Engineer: The binder covers a patch of helices, strands and loops on HsaB, the reductase subunit of a flavin-dependent monooxygenase.

The target sequence is: MNDQVSSDVFRHAMTCFASGITAVTTYEERVPSGLIATSVCSLSADPATILVCVNKTASAHDVILRTRRFAVNLLSAEQLAVAKRFTSLRGPERFDPAHWQAGELDVPTLSGAVVVFECQLANVYDGFTHSIIVGQIMQATVNDEGAADCLLWHHRDFARTVQQAA

The starting minibinder is: GVDIYQILEDMDWVMLEEILPPVADAYMAKLAELGNNLSSEERRQVLREKIRRYMEENGLTEDELHARLFG

Computed backbone of the complex, before any changes:
């Protein structure tokens, strides 16, 4: 019986992927919860949908399934402190009220994020350790026409986008 | 103090596998034994046990582990 790729090889290979950092957030009775996520991608343009892989251990996982709505907040390169707050604090303390406000779908939205998608839960699929959560995008905000550099996760560290030289 | 358990529970799994491989490996091995029907709370309990064991084996407090990973 053939073995799958070893955990060490898989893990090393994944460090080479440069991924945008998002905050995936929801409210339940106006109590915010969320997680930092890198497993986010577009799914369809019609209907407009996005896919997020959410760890089944995450405190926000069951909340998203109950509320059936969430935001995807694409962090700018200037928002490293927002991401680090999620690695330093727990629960609602992660949501500095100076930076977060309720969006149109009553989900936490991040001021100054490159993009904010407010989503209605469309489907959930089993992804082993994760749920594959599909959201229909009901509202989209693109800050400064998307000009800001993005915060990235690459080589086990925070990074940022740099445009190719001409 | 820092609640390292909740921080790691809430972490993107790809990021967790990259920064704390021994715990990720132990967690996955235990899930393979237990099967796919675990609730989120049951999964959290498994992960917490592996984090606790890692800290014991390495003589680390929650604050020391947090500093090692994020400091």
């Amino acid at each position: 019986m053939n073995d799958q790729v070893s955990s060490d090889v898989f893990r090393h290979a994944m460090t080479c992927f440069a991924s945008g950092i998002t905050a995936v957030t929801t409210y339940e009775e106006r109590v915010p919860s969320g997680l930092i996520a890198t497993s986010v991608c577009s799914l369809s343009a019609d209907p407009a949908t996005i896919l997020v892989c959410v760890n089944k251990t995450a405190s926000a996982h069951d909340v998203i399934l109950r509320t059936r709505r969430f935001a995807v907040n694409l962090l700018s390169a200037e928002q490293l402190a927002v991401a680090k707050r999620f690695t330093s604090l727990r629960g609602p303390e992660r949501f500095d009220p100076a930076h977060w406000q309720a969006g149109e779908l009553d989900v936490p939205t991040l001021s100054g994020a490159v993009v904010v998608f407010e989503c209605q839960l469309a489907n959930v699929y089993d992804g082993f350790t994760h749920s594959i959560i599909v959201g229909q995008i009901m509202q989209a905000t693109v800050n400064d026409e998307g000009a800001a550099d993005c915060l990235l996760w690459h080589h086990r560290d925070f990074a940022r986008t740099v445009q190719q030289a001409a | 103090g820092v609640d390292i358990y909740q921080i790691l529970e809430d972490m993107d799994w790809v990021m967790l596998e990259e920064i704390l491989p021994p715990v990720a490996d132990a967690y996955m091995a235990k899930l393979a034994e237990l099967g796919n029907n675990l609730s989120s709370e049951e999964r959290r309990q498994v992960l917490r046990e592996k984090i606790r064991r890692y800290m014991e084996e390495n003589g680390l407090t929650e604050d020391e582990l947090h500093a090692r990973l994020f400091g």

What does that patch offer?

Analyst: The target presents a helix carrying F10 and R11, polar loops around T38 and from K56 to S59, a stretch from T87 to R94, and aromatics such as F128 and W153. All structures and binding changes here are computational predictions, not lab measurements. Each substitution is in the binder, and each candidate is built on the running best and compared with it.

Engineer: The first candidate has M28A and S40G. In helix 3, M28 rests on target T129; in helix 4, S40 hydrogen-bonds to target D62 and the K56 backbone. Does the binder become less sticky?

Analyst: Yes, it is predicted to be less sticky. A28 loses touch with the target, G40 only grazes target K56, and binder E17 loses its backbone hydrogen bond to target R11. Either truncation could be responsible.

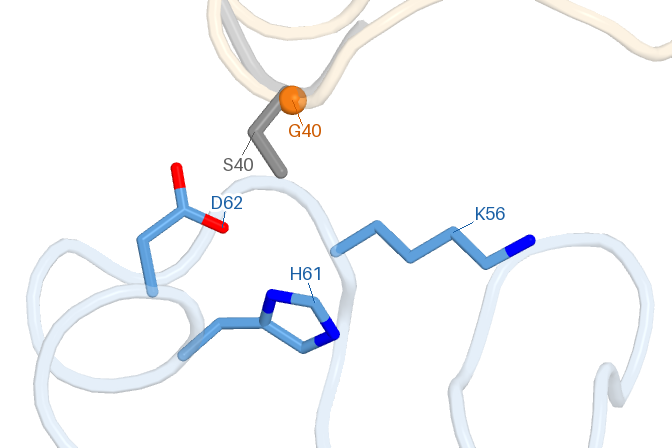
S40G near target K56, H61 and D62, with the old side chain gray, the new residue orange and target residues blue. In every panel, a dashed line is a polar contact in that particular model; the text counts only contacts that most of the models share.

Engineer: Do D3Q and D12T improve binding? Both sit in loops: D3 forms a salt bridge with target R90, while D12 touches target A37 and hydrogen-bonds to the backbone and side chain of T38.

Analyst: No, predicted binding gets worse. Q3 still touches target R90 without the salt bridge, and T12 keeps target A37 but loses the T38 bonds. Threonine may be a poor stand-in for a carboxylate there, though the effects aren't separated.

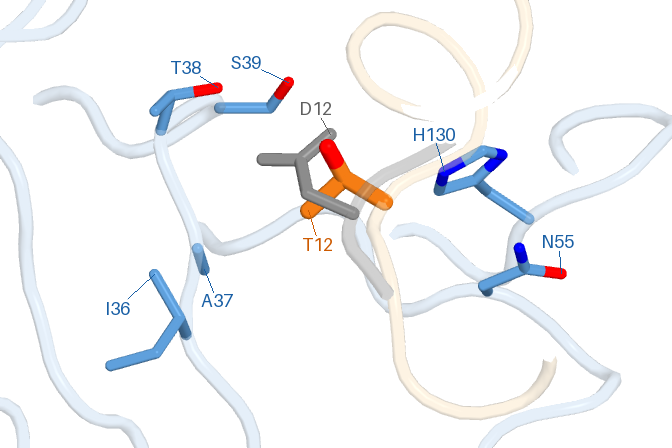
D12T among target residues including A37, T38 and S39.

Engineer: Consider D3T with R43Y. D3 pairs with target R90, and R43, in helix 4, lies against the similarly charged target K56. Does the binder hold on any differently?

Analyst: Yes, it is predicted to hold on better, and this becomes the running best. Y43 lies along target K56 and hydrogen-bonds to the F128 backbone. T3 makes no lasting contact, but binder V2 now meets target L89 and R90. Binder M15 gains target I21, while binder V14 loses target M14. Relieving charge repulsion plausibly helps, although neither substitution is isolated.

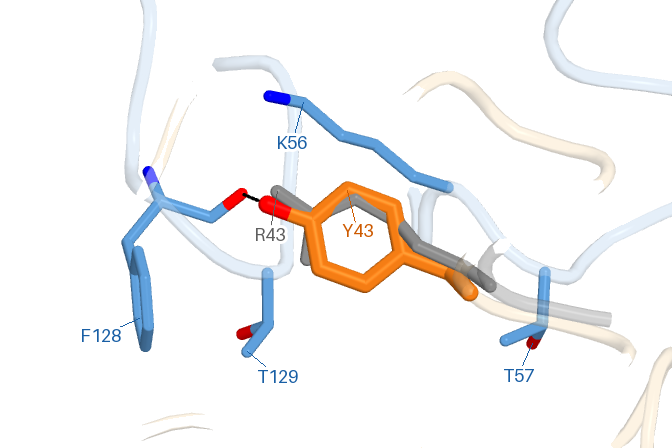
R43Y beside target K56, T57, F128 and T129.

Engineer: How do I7Y, D12Y and L31V change binding? I7, in helix 1, sits against target T87 and S88, D12 bonds to target T38, and L31, in helix 3, skims target T129.

Analyst: They severely erode predicted binding, leaving no dependable placement of the binder. The tyrosines may crowd the interface, and Y12 gives up the carboxylate, but the blame can't be divided.

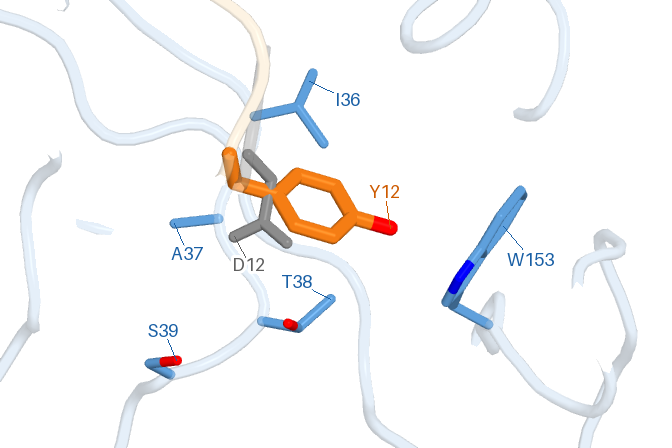
D12Y near target I36, A37, T38, S39 and W153.

Engineer: Do E18D and Y43E reduce affinity? E18, in helix 2, touches target T15 and hydrogen-bonds to W153 and, through backbone, R156. Y43 meets target K56 and F128.

Analyst: Yes, predicted affinity falls sharply, and the bound arrangement is uncertain. Aspartate may be too short to reach target W153, while E43 sacrifices the ring, despite a charge that might suit target K56.

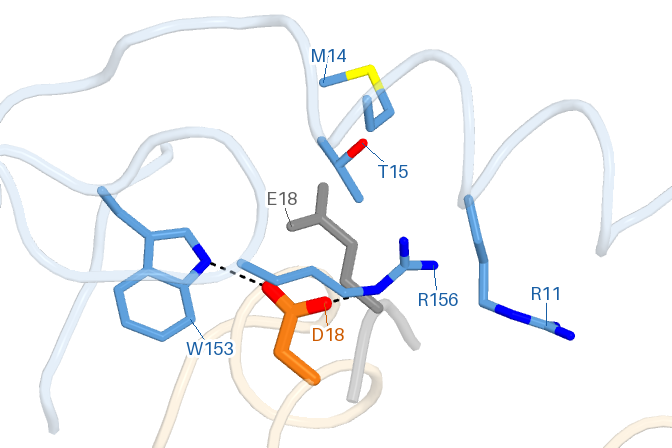
E18D near target T15, W153 and R156.

Engineer: Rate S40M alone. In the running best, S40 hydrogen-bonds to target H61, D62 and the K56 backbone.

Analyst: Very harmful, according to the prediction. M40 touches the same target residues without hydrogen-bonding to them. Together with the glycine candidate, this suggests the site favors a small hydroxyl side chain.

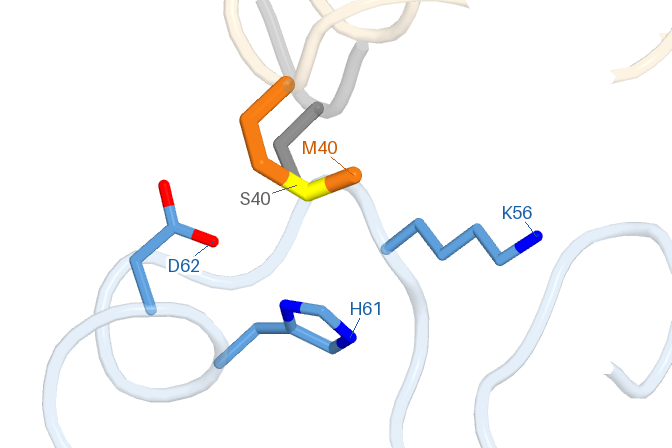
S40M beside target K56, H61 and D62.

Engineer: G35 is a loop residue with no persistent target contact. Does G35W make the binder less sticky?

Analyst: Yes, far less in the prediction, with no reliable docking. Contacts don't explain this. Glycine permits unusual backbone angles, so tryptophan may disturb the binder's own turn.

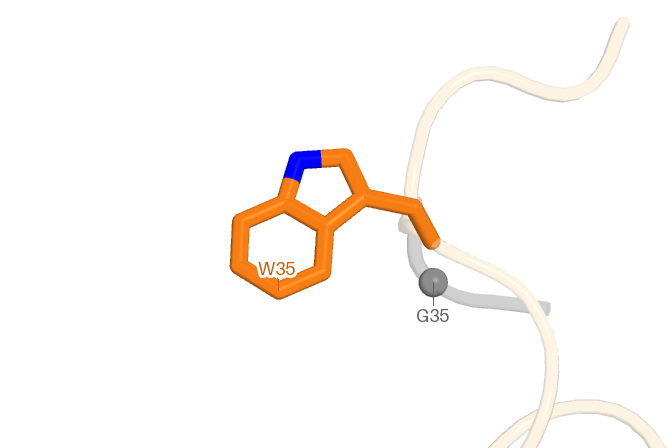
G35W, with no target residue close enough to be drawn.

Engineer: Do D12N, L31M and L47Y improve binding? D12 bonds to target T38, L31 brushes target T129, and L47, in helix 4, leans on target T57.

Analyst: No, predicted binding is far worse, and the binder has no settled position. Asparagine keeps aspartate's size, so the charge may matter, but crowding by Y47 or an effect of M31 is also possible.

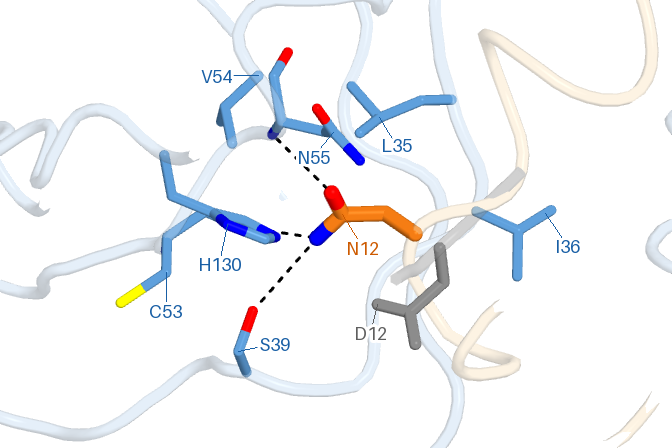
D12N among target residues including I36, S39, N55 and H130.

Engineer: Take A24S, S40Y and H66S. A24, in helix 3, just reaches target R11; S40 bonds to target K56, H61 and D62; H66, in helix 5, hydrogen-bonds to the target T87 backbone. Does the hold change?

Analyst: Yes, the predicted hold weakens greatly, and no trustworthy complex emerges. Tyrosine's bulk at position 40 is a suspect, given the methionine result, though S66 may also fall short of target T87.

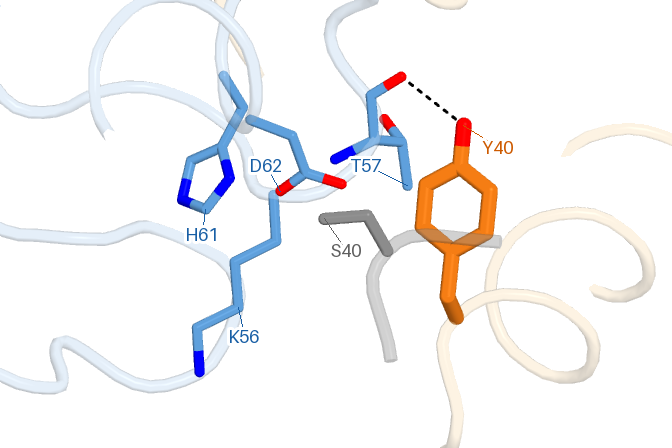
S40Y near target K56, T57, H61 and D62.

Engineer: What do I7V and D10S do in helix 1? I7 contacts target T87 and S88, while D10 hydrogen-bonds to target S59 and forms a salt bridge with R94.

Analyst: They erode predicted binding badly, leaving the binder's placement unresolved. Serine cannot replace the charge pairing, and valine offers less surface; either loss could matter.

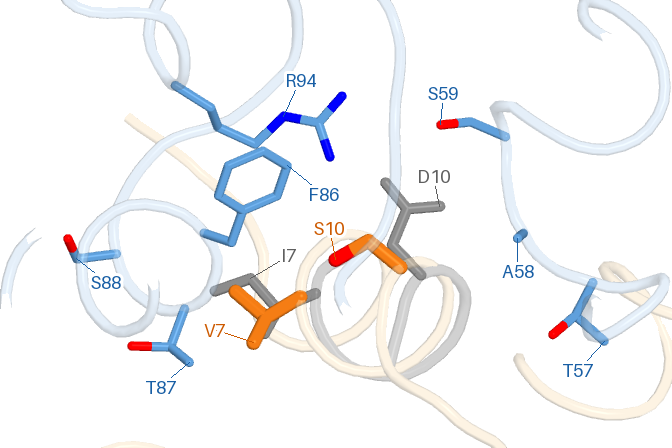
D10S and I7V near target S59, T87, S88 and R94.

Engineer: E17, in helix 2, has a backbone hydrogen bond to target R11. Does E17Q reduce affinity?

Analyst: No, predicted affinity increases, making this the running best. Q17 keeps that bond and gains contact with target F10. Binder V14 regains target M14, and binder D25 hydrogen-bonds to target S7. A neutral amide probably sits beside an aromatic ring more comfortably than a carboxylate does.

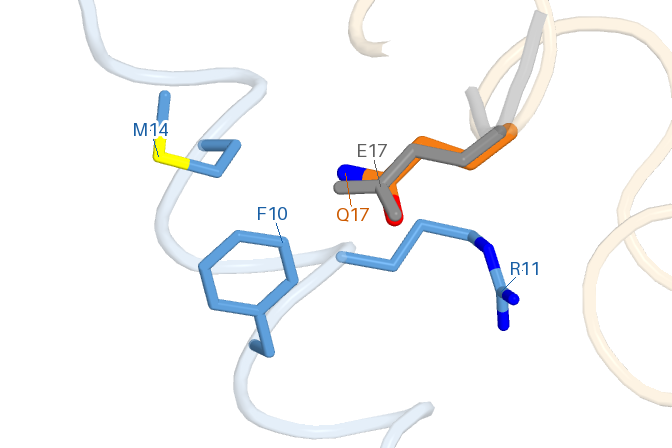
E17Q beside target F10, R11 and M14.

Engineer: Rate D12Y with Y43Q. D12 bonds to target T38, while Y43 touches target K56 and T129 and bonds to the F128 backbone.

Analyst: Most likely very harmful: the prediction yields no credible binding arrangement. Every candidate replacing D12 or Y43 has fared worse, which suggests both matter, although neither is replaced alone.

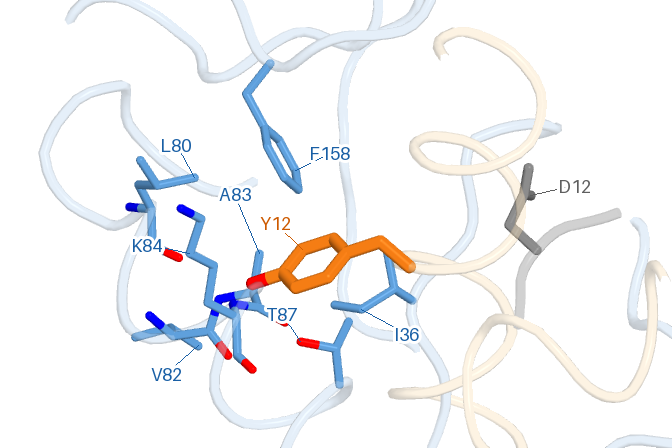
D12Y, with the variant laid onto the earlier design's pose, near target residues including I36, K84, T87 and F158.

Engineer: With Q6D and D10M, is the binder less sticky? Q6, in helix 1, touches and hydrogen-bonds to target R90; D10 engages target S59 and R94.

Analyst: Yes, it is expected to be much less sticky, with its position in doubt. Methionine, like serine, cannot form the salt bridge to target R94, though D6 may contribute.

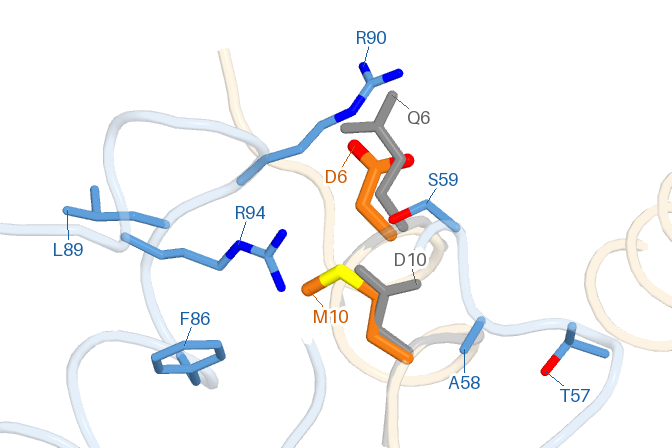
D10M and Q6D near target residues including S59, R90 and R94.

Engineer: Does Q6D improve binding when paired with Q17L? Q6 bonds to target R90, and Q17 meets target F10 and R11.

Analyst: No, modelled binding worsens. D6 forms a salt bridge with target R90, and L17 touches target F10 and R11 but loses the backbone bond. Binder V2, E9 and M28 lose contacts with target S88, A58 and T129, respectively. The new charge pair apparently doesn't offset those losses.

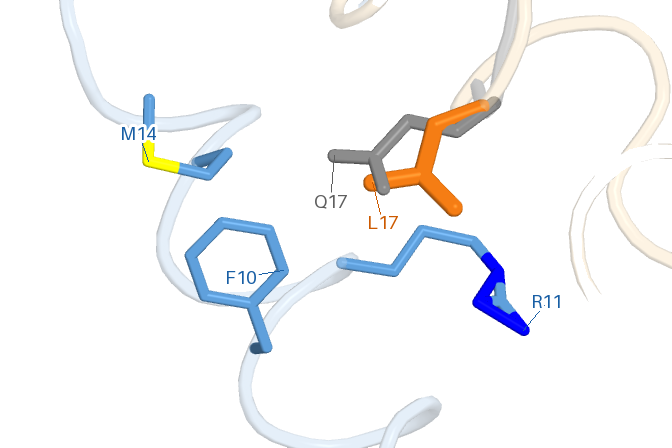
Q17L beside target F10, R11 and M14.

Engineer: I19, in helix 2, rests against target W153. Does I19L change the hold?

Analyst: Not really; the prediction is about the same, so the running best stays. L19 still meets target W153, although binder V2 loses target S88 and binder E9 loses its backbone bond to target A58. Either nonpolar shape seems to suit the ring.

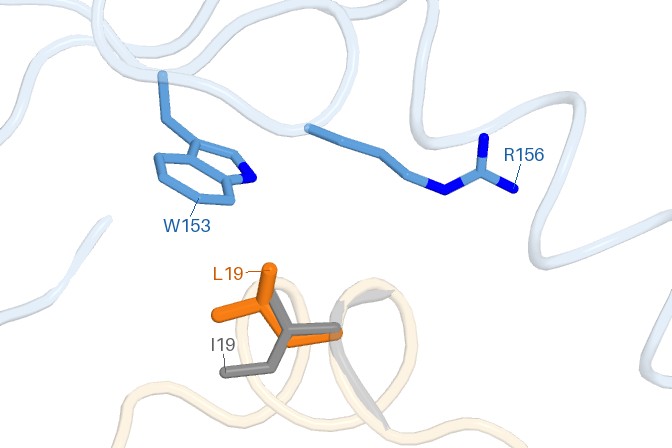
I19L beside target W153 and R156.

Engineer: How do V14M, L16F and E18Q, all in helix 2, change binding? V14 touches target M14, L16 has no regular target contact, and E18 engages target T15, W153 and R156.

Analyst: They boost predicted binding and become part of the running best. Binder M14 now touches target T38, while F16 stays clear of the target. Q18 keeps contact with target T15 and the W153 hydrogen bond, and makes a backbone bond to R156. Glutamine preserves glutamate's reach, which may matter more than charge, but no single substitution can be credited.

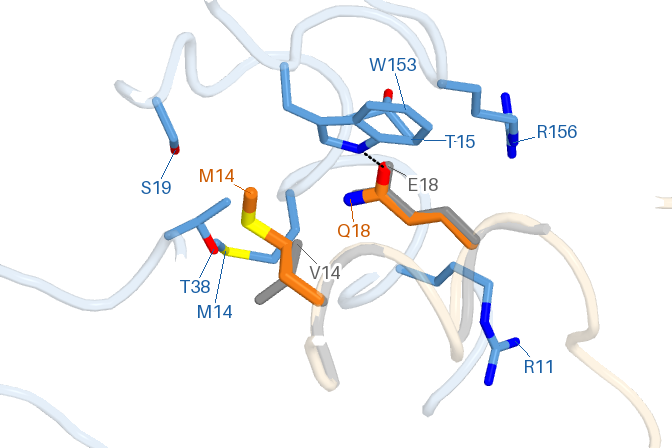
E18Q and V14M near target M14, T15, T38, W153 and R156.

Engineer: Do Q17S, L31W and R44F reduce affinity? Q17 meets target F10 and R11, L31 grazes target T129, and R44, in helix 4, lies on target T57 and hydrogen-bonds to the T57 and A58 backbones.

Analyst: Yes, computed affinity drops steeply. S17 keeps the backbone bond but loses target F10, F44 scarcely reaches target T57, and W31 settles against target F128 and T129. Binder M15 trades target I21 and I36 for T38 and F158, and binder E9 loses its bond to target A58. The added aromatic contact probably cannot replace the lost hydrogen bonds and packing.

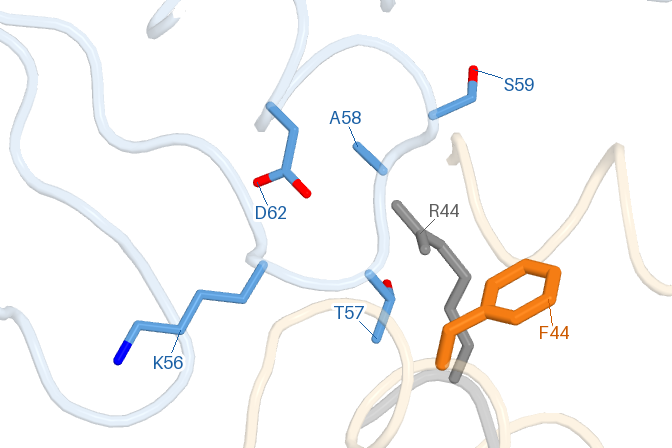
R44F near target K56, T57, A58, S59 and D62.

Engineer: Which design comes out best overall?

Analyst: The one carrying D3T, V14M, L16F, E17Q, E18Q and R43Y. It is predicted to bind far better than the start, with a confidently modelled interface.

Its sequence is: GVTIYQILEDMDWMMFQQILPPVADAYMAKLAELGNNLSSEEYRQVLREKIRRYMEENGLTEDELHARLFG

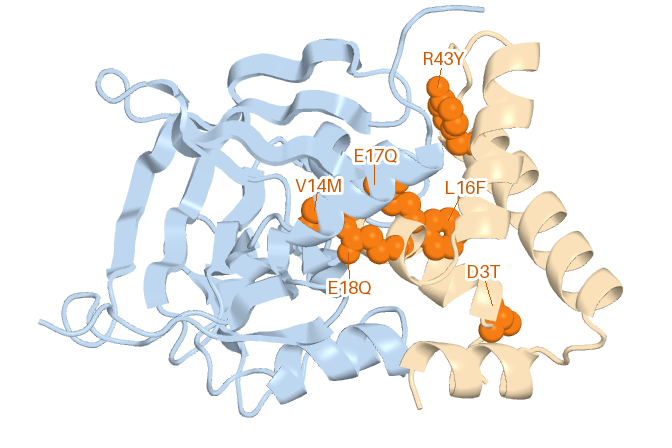
The whole final complex, with the target pale blue, the binder pale orange and side chains that differ from the start as orange spheres.

Engineer: So what does this target want from a binder?

Analyst: The predictions favor precisely placed polar groups: binder D10 against target S59 and R94, D12 against target T38, a small serine at 40 beside target H61 and D62, and R44 reaching the target backbone at T57 and A58. They also favor glutamine at binder position 17 beside target F10, a side chain at 18 long enough to bond to target W153, and tyrosine at 43 along target K56. Nonpolar packing completes the interface, with binder I7 on target T87 and S88, and binder M15 and either I19 or L19 on target W153.

The clearest things to avoid are bulk at binder positions 35 and 40. With less certainty, since these changes come in combinations, the predictions also disfavor replacing the binder's aspartates at 10 and 12, shortening 17 or 18, and trading the hydrogen bonds of R44 for an aromatic ring.